Side chains at work: a minibinder for a DUF6879 protein

The target is a DUF6879 domain-containing protein from Streptosporangiales: MLTEAELEKLFDGMRHSAFRLETLPVYDVPGEADRKARYFAGESMEPDDATREYLEMMQAEISSGKRWHKVHVLTRPLTPYLRFECEAGYAISTRYGQEVGILDITDRAAPPALVGVGDFWLFDNETVALLRYEDGRFLGAELAPTSVIPQYRTARDVAEASAVPFTEWWAAHPEYRREHQKPA

Our starting binder has 64 residues: DDSFSRRRRRFRARLRRRIRRLSGDLSDDEIDAVIYFLFYPFLGFPPFFLSDEFLKALAEAVKR

Predicted structure:
Amino acid sequence: MLTEAELEKLFDGMRHSAFRLETLPVYDVPGEADRKARYFAGESMEPDDATREYLEMMQAEISSGKRWHKVHVLTRPLTPYLRFECEAGYAISTRYGQEVGILDITDRAAPPALVGVGDFWLFDNETVALLRYEDGRFLGAELAPTSVIPQYRTARDVAEASAVPFTEWWAAHPEYRREHQKPA
Amino acid sequence: DDSFSRRRRRFRARLRRRIRRLSGDLSDDEIDAVIYFLFYPFLGFPPFFLSDEFLKALAEAVKR
Repeated sequence: MLTEAELEKLFDGMRHSAFRLETLPVYDVPGEADRKARYFAGESMEPDDATREYLEMMQAEISSGKRWHKVHVLTRPLTPYLRFECEAGYAISTRYGQEVGILDITDRAAPPALVGVGDFWLFDNETVALLRYEDGRFLGAELAPTSVIPQYRTARDVAEASAVPFTEWWAAHPEYRREHQKPA
Repeated sequence: DDSFSRRRRRFRARLRRRIRRLSGDLSDDEIDAVIYFLFYPFLGFPPFFLSDEFLKALAEAVKR
């Protein structure tokens, strides 16, 4: 497994692009339970000062020409976690310029290039960090062998070509917004 | 190592100090684990809320 310092070097060494594939319907993030509960209680999800500072840092990088981009592969109906992630995460980060694509595979087979592909980062088209999860909980990252990097470039290309921009996808699915949730 | 990377490092340094203040006697390894599980699995983007409550809860989860 990569150390925190080794992962830091990958992110800090990025000069042009960082692509993320997300594939899970739930991420079990330690400490996130309170924020999720507040989301479902109807409380504001607008970023606090520290989160906004991070968003503004990303926005500045994107404005300079760097790409921070991801595709999330998912099925409908969305889990409670995915509703939270979309409305309290992607809906905010896309306002700051993050490129987020949704690859909805509910009514189609996943493209062959994505079958069996888990979560990963691809930095500068050259370096792959494979992300390990168990039951939605992050276990750590590993550097992929250079021999498989072309496979991950293809996975990224296919994911992006197949995805719909989040803002368009989200507009087409108002049933997942909190204000449209059925009363208990 | 460009100016954006330096800005990100400064942000993380402030975050580390804040986590230490919020959670008492965390070791350097425990703070590294908080940053590891907070920053890298979800980022490019973001921990969606860097509140004191979230950081405390994450720090407690790391200690386990």

The binder's arginine-rich first helix faces the target's acidic Glu4, Glu8, Asp12, Glu53 and Glu61. Its second helix and the following loop meet target Leu7, Phe11, Tyr54 and Phe138, while its third helix rests by target Pro30. All structures and binding effects here come from computational prediction, not from experiment. Each mutant is built on and compared with the template, the best design so far.

Do F4L, R14K and F54L reduce the binder's affinity for the target?

Result: Yes, they reduce predicted affinity. Lys14 keeps the salt bridge to target Glu53, but the leucines cover less surface than the rings they replace. Leu4 loses target Ala60, Ser64 and Lys66, and Leu54 loses target Glu32.

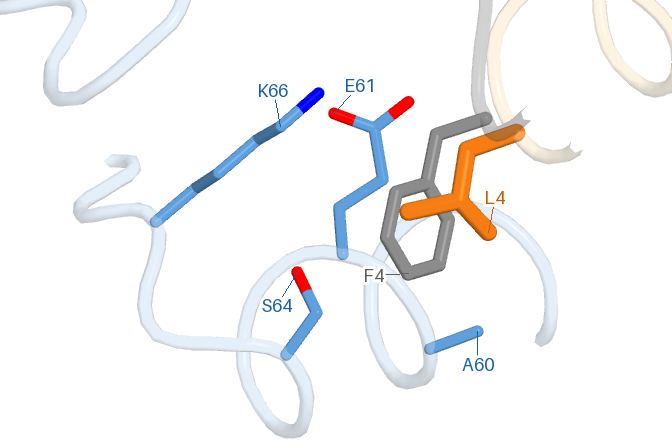
F4L beside target Ala60, Glu61, Ser64 and Lys66, with the old side chain gray, the new one orange and target residues blue. Each close-up shows one of several predicted models, with close polar atoms joined by dashes; the text follows the consensus of the predictions, so the two can differ.

Should we expect the mutant with L43G, F45Y and L50F to keep, gain or lose binding?

Result: It is expected to keep it, and the template stays. Tyr45 hydrogen-bonds to target Glu61, and Phe50 reaches target Tyr54. Gly43, however, gives up the leucine's contact with that tyrosine, so gains and losses may cancel.

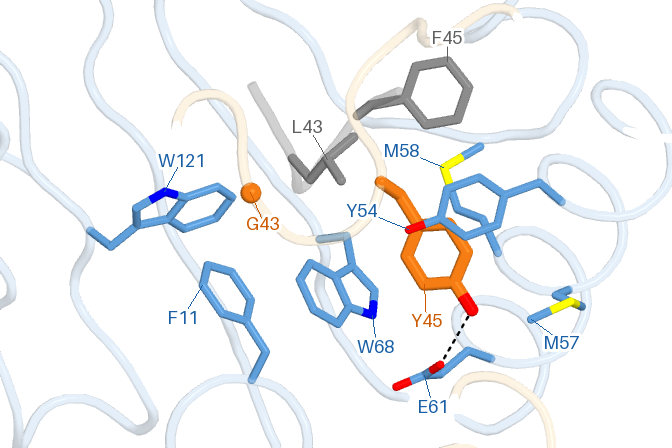
F45Y and L43G among target Phe11, Tyr54, Glu61, Trp68 and Trp121.

If the binder carried D32Y and L50Y, would its binding get stronger?

Result: No, it is predicted to weaken instead. Tyr32 removes a negative charge near target Glu4, which looks helpful. But Tyr50, while reaching target Tyr54, loses both packing and a backbone hydrogen bond with target Thr51, possibly the greater cost.

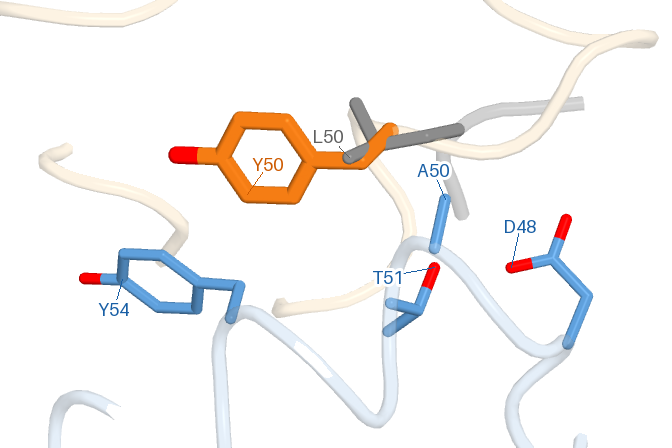
L50Y near target Asp48, Ala50, Thr51 and Tyr54.

Will F4Y, R7Q and R12Y let the binder engage the target more strongly?

Result: No, less strongly in the prediction. Tyr4 keeps most of the old ring's contacts, and Gln7 still meets target Met57. Tyr12 cannot make the arginine's salt bridges to target Glu8 and Asp12, a plausible source of the loss.

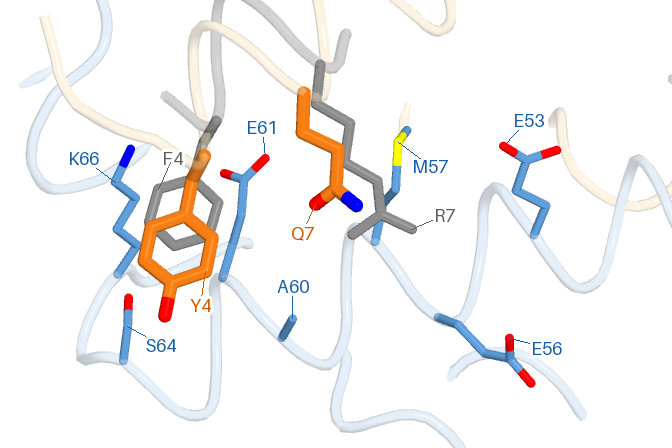
F4Y and R7Q facing target Met57, Ala60, Glu61 and Ser64.

Do Y36I, F37I and L50F raise, lower or preserve binding?

Result: They raise predicted binding, and this mutant becomes the template. Phe50 adds target Tyr54 while holding the backbone hydrogen bond to target Thr51. Ile36 still lies against target Glu4, Leu7 and Phe138, though without the tyrosine's hydrogen bonds, and Ile37 trades target Phe138 for Pro30. The added aromatic contact may help, but no single edit can claim the gain.

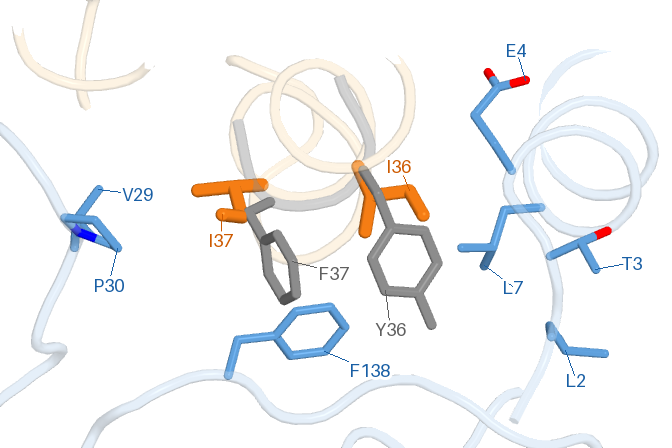
Y36I and F37I near target Glu4, Leu7, Pro30 and Phe138.

Do D32A, P41V and A61G reduce affinity?

Result: Yes, computed affinity falls. Ala32 removes the like charge beside target Glu4, and Val41 keeps the proline's contacts. Gly61 only grazes target Pro30, and binder Tyr40 loses its hydrogen bond to target Glu4. Removing a proline and putting glycine in a helix may also loosen the binder.

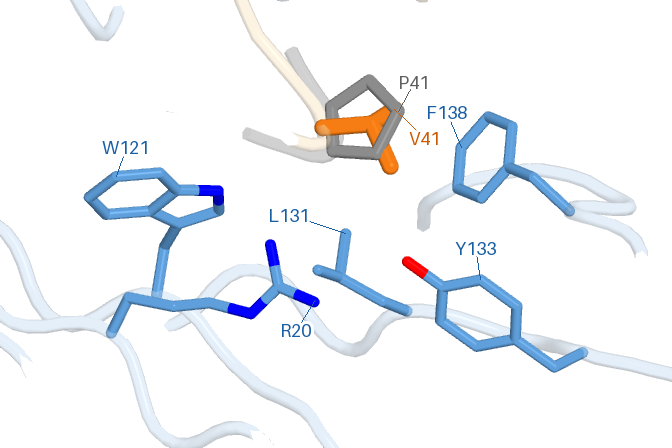
P41V beside target Arg20, Trp121 and Phe138.

Is the mutant with R7E, D32L and F50L expected to keep, gain or lose binding?

Result: It is expected to lose a great deal. Leu32 still touches target Glu4, but Leu50 no longer reaches target Tyr54. Glu7 lies against target Met57, bringing negative charge toward an acidic surface, and binder Arg8 loses its salt bridge to target Asp12. Both charge and packing could contribute.

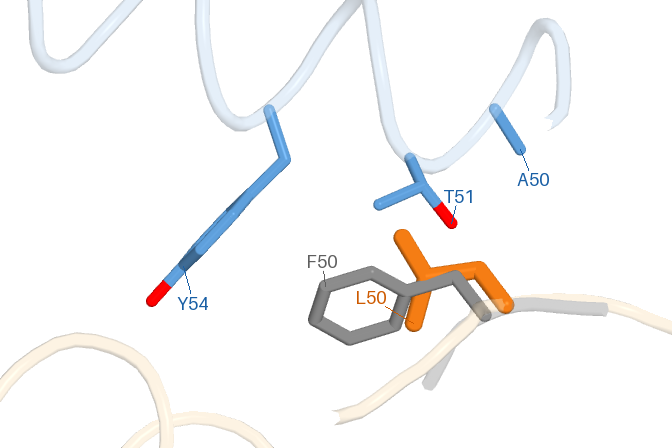
F50L against target Ala50, Thr51 and Tyr54.

If the binder carried R8S and P46L, would it bind more tightly?

Result: No, modelled binding would weaken sharply. Arg8 bridges target Asp12 and Glu61 and hydrogen-bonds to the backbone of target Phe11; short, neutral serine does neither. Leu46 only brushes target Glu85, where proline had no stable contact. The missing arginine is the likelier cause, though the loop edit may share the blame.

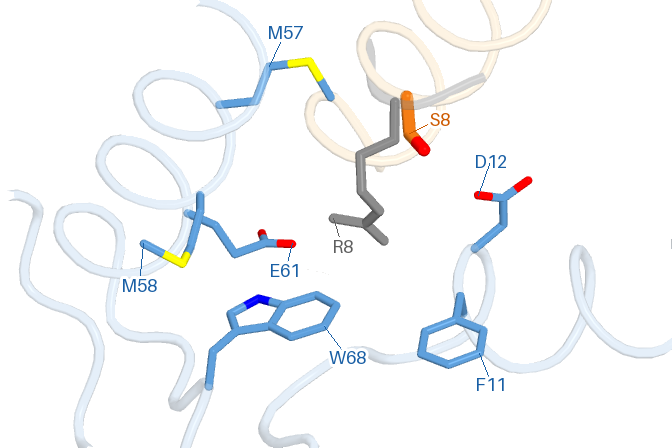
R8S facing target Phe11, Asp12, Met57 and Glu61.

Will P41V and F45Y let the binder engage more strongly?

Result: No, it is predicted to engage far less strongly. Val41 loses the backbone hydrogen bond to target Arg20. Tyr45 finds no lasting partner, whereas phenylalanine met target Trp68 and Gln98. Both edits made contacts in earlier mutants, which suggests that their effects depend on the surrounding sequence.

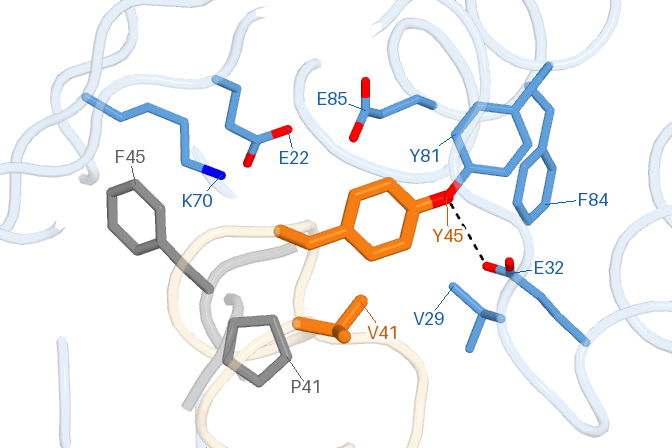
F45Y and P41V near target Glu22, Lys70, Tyr81 and Glu85, with the old binder laid onto the new pose.

Do S5A, P41V and F48R raise, lower or preserve binding?

Result: They lower predicted binding. Ala5 still touches target Asp12, but the binder shifts and Val41 loses its hold on the target. Arg48 gains a salt bridge to target Glu32 and a hydrogen bond to Tyr81, leaving the phenylalanine's patch around target Thr51, Leu55 and Ile92. The polar gains apparently do not repay the losses.

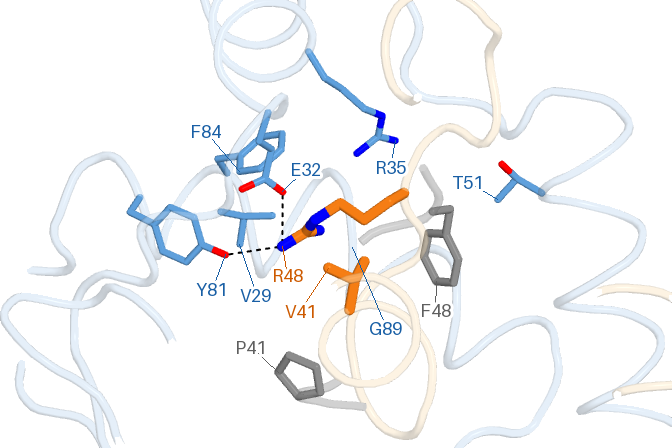
F48R and P41V near target Glu32, Thr51, Tyr81 and Gly89.

Do F42R and P46N reduce affinity?

Result: No, predicted affinity stays about level, and the template stands. Arg42 keeps target Tyr27 and gives up Val29, gaining a salt bridge to target Glu85 and a hydrogen bond to Tyr81. Asn46, like the proline, makes little contact. Here polar bonds seem a fair exchange for nonpolar packing.

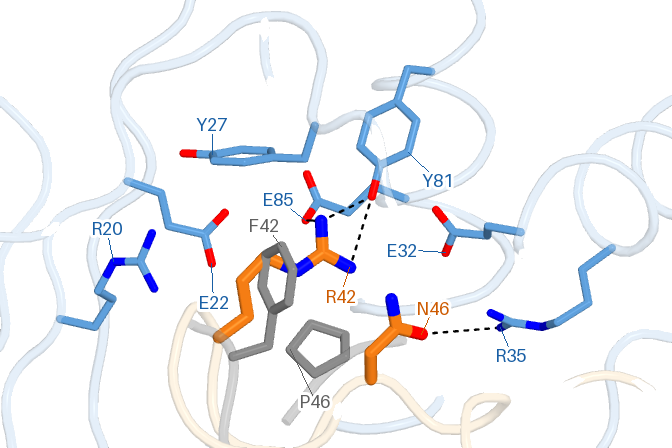
F42R and P46N among target Glu22, Tyr27, Glu32, Tyr81 and Glu85.

What should we expect from F4K and F48W: binding kept, gained or lost?

Result: A large loss is expected. Lys4 keeps target Ser64 but loses Ala60 and Glu61. Trp48 leaves the patch around target Leu55 for Glu32, Arg35 and Phe84, and the whole binder shifts. Perhaps the larger ring does not fit where phenylalanine sat.

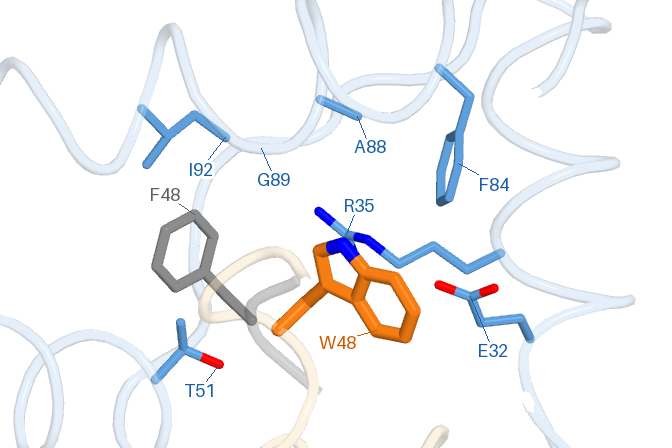
F48W near target Glu32, Arg35, Thr51 and Phe84.

If the binder carried R9M and A61L, would its binding get stronger?

Result: No, it is predicted to become much weaker. Met9 touches target Asp12 without the arginine's salt bridge, and binder Arg8 loses its own bridge to that residue. Leu61 meets target Pro30 as alanine did, so lost charge pairing is the more evident candidate.

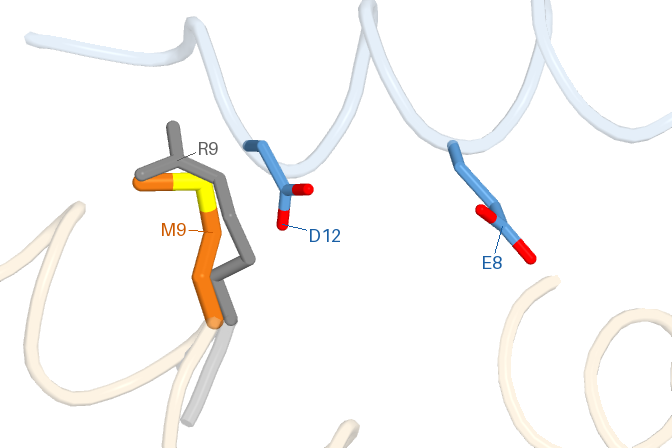
R9M beside target Glu8 and Asp12.

Will F11T and R16Y let the binder engage more strongly?

Result: No, far less strongly by prediction. In the template, binder Phe11 lies on target Glu53, Tyr54 and Met57, and binder Arg16 pairs with target Glu4. The edits remove that ring and that charge, but the mutant cannot be placed reliably, so we have no new contacts to interpret.

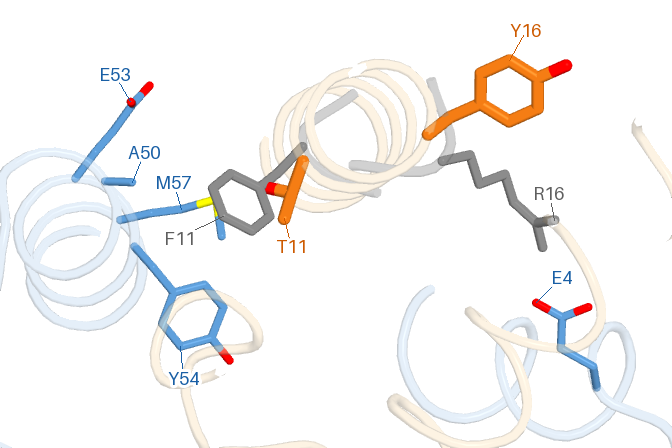
F11T and R16Y with target Glu4, Glu53, Tyr54 and Met57.

Do L43M and G44Y raise, lower or preserve binding?

Result: They raise predicted binding, giving a new template. Where leucine only skimmed target Trp121, flexible Met43 settles against target Phe11, Trp68 and Trp121. Tyr44 replaces a glycine with no stable contact and nestles among target Tyr54, Met57, Met58 and Trp68. It also hydrogen-bonds to target Glu61 and, through its backbone, to Gln98. Together they seem to fill a hydrophobic hollow with a polar rim.

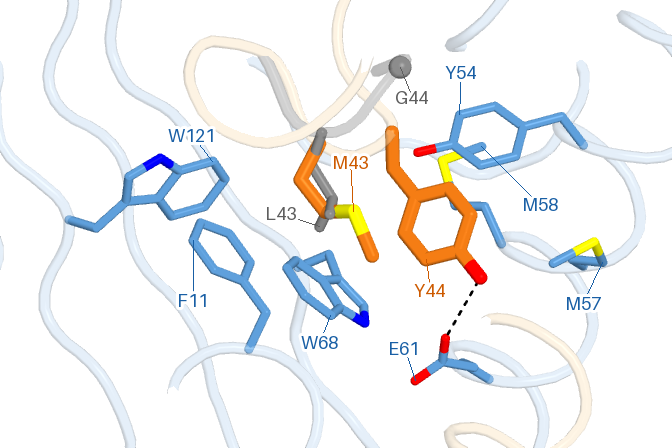
L43M and G44Y among target Phe11, Tyr54, Met58, Glu61, Trp68 and Trp121.

The best design carries Y36I, F37I, L43M, G44Y and L50F. Its interface is confidently modelled, and it is predicted to bind far better than the start: DDSFSRRRRRFRARLRRRIRRLSGDLSDDEIDAVIIILFYPFMYFPPFFFSDEFLKALAEAVKR

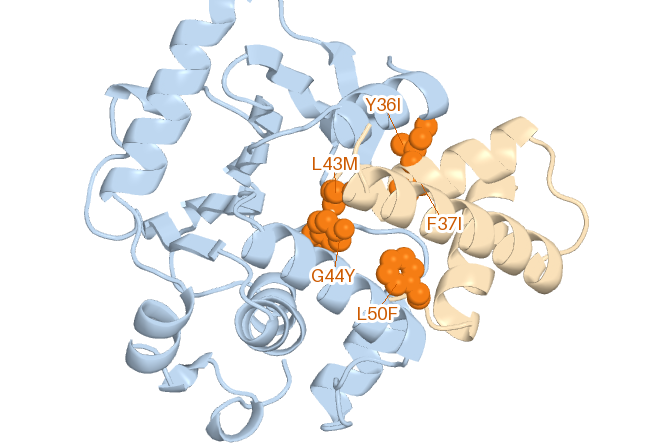
The final complex, with the target pale blue, the binder pale orange and side chains that differ from the start as orange spheres.

So what does this target want? On the binder's first helix, the predictions favor arginines at 8, 9, 12 and 16 facing the target's acids, with phenylalanines at 4 and 11. On the second, they accept isoleucines at 36 and 37, beside a Tyr40 that hydrogen-bonds to target Glu4. In the loop, they favor a flexible nonpolar Met43 and a hydrogen-bonding aromatic Tyr44 by target Trp68, along with Pro41 and phenylalanines at 45, 48 and 50.

They disfavor mutants that strip positive charge or rings from the first helix, put valine at 41, or put arginine or tryptophan at 48. Because the edits come in groups, each preference for a single position remains an inference.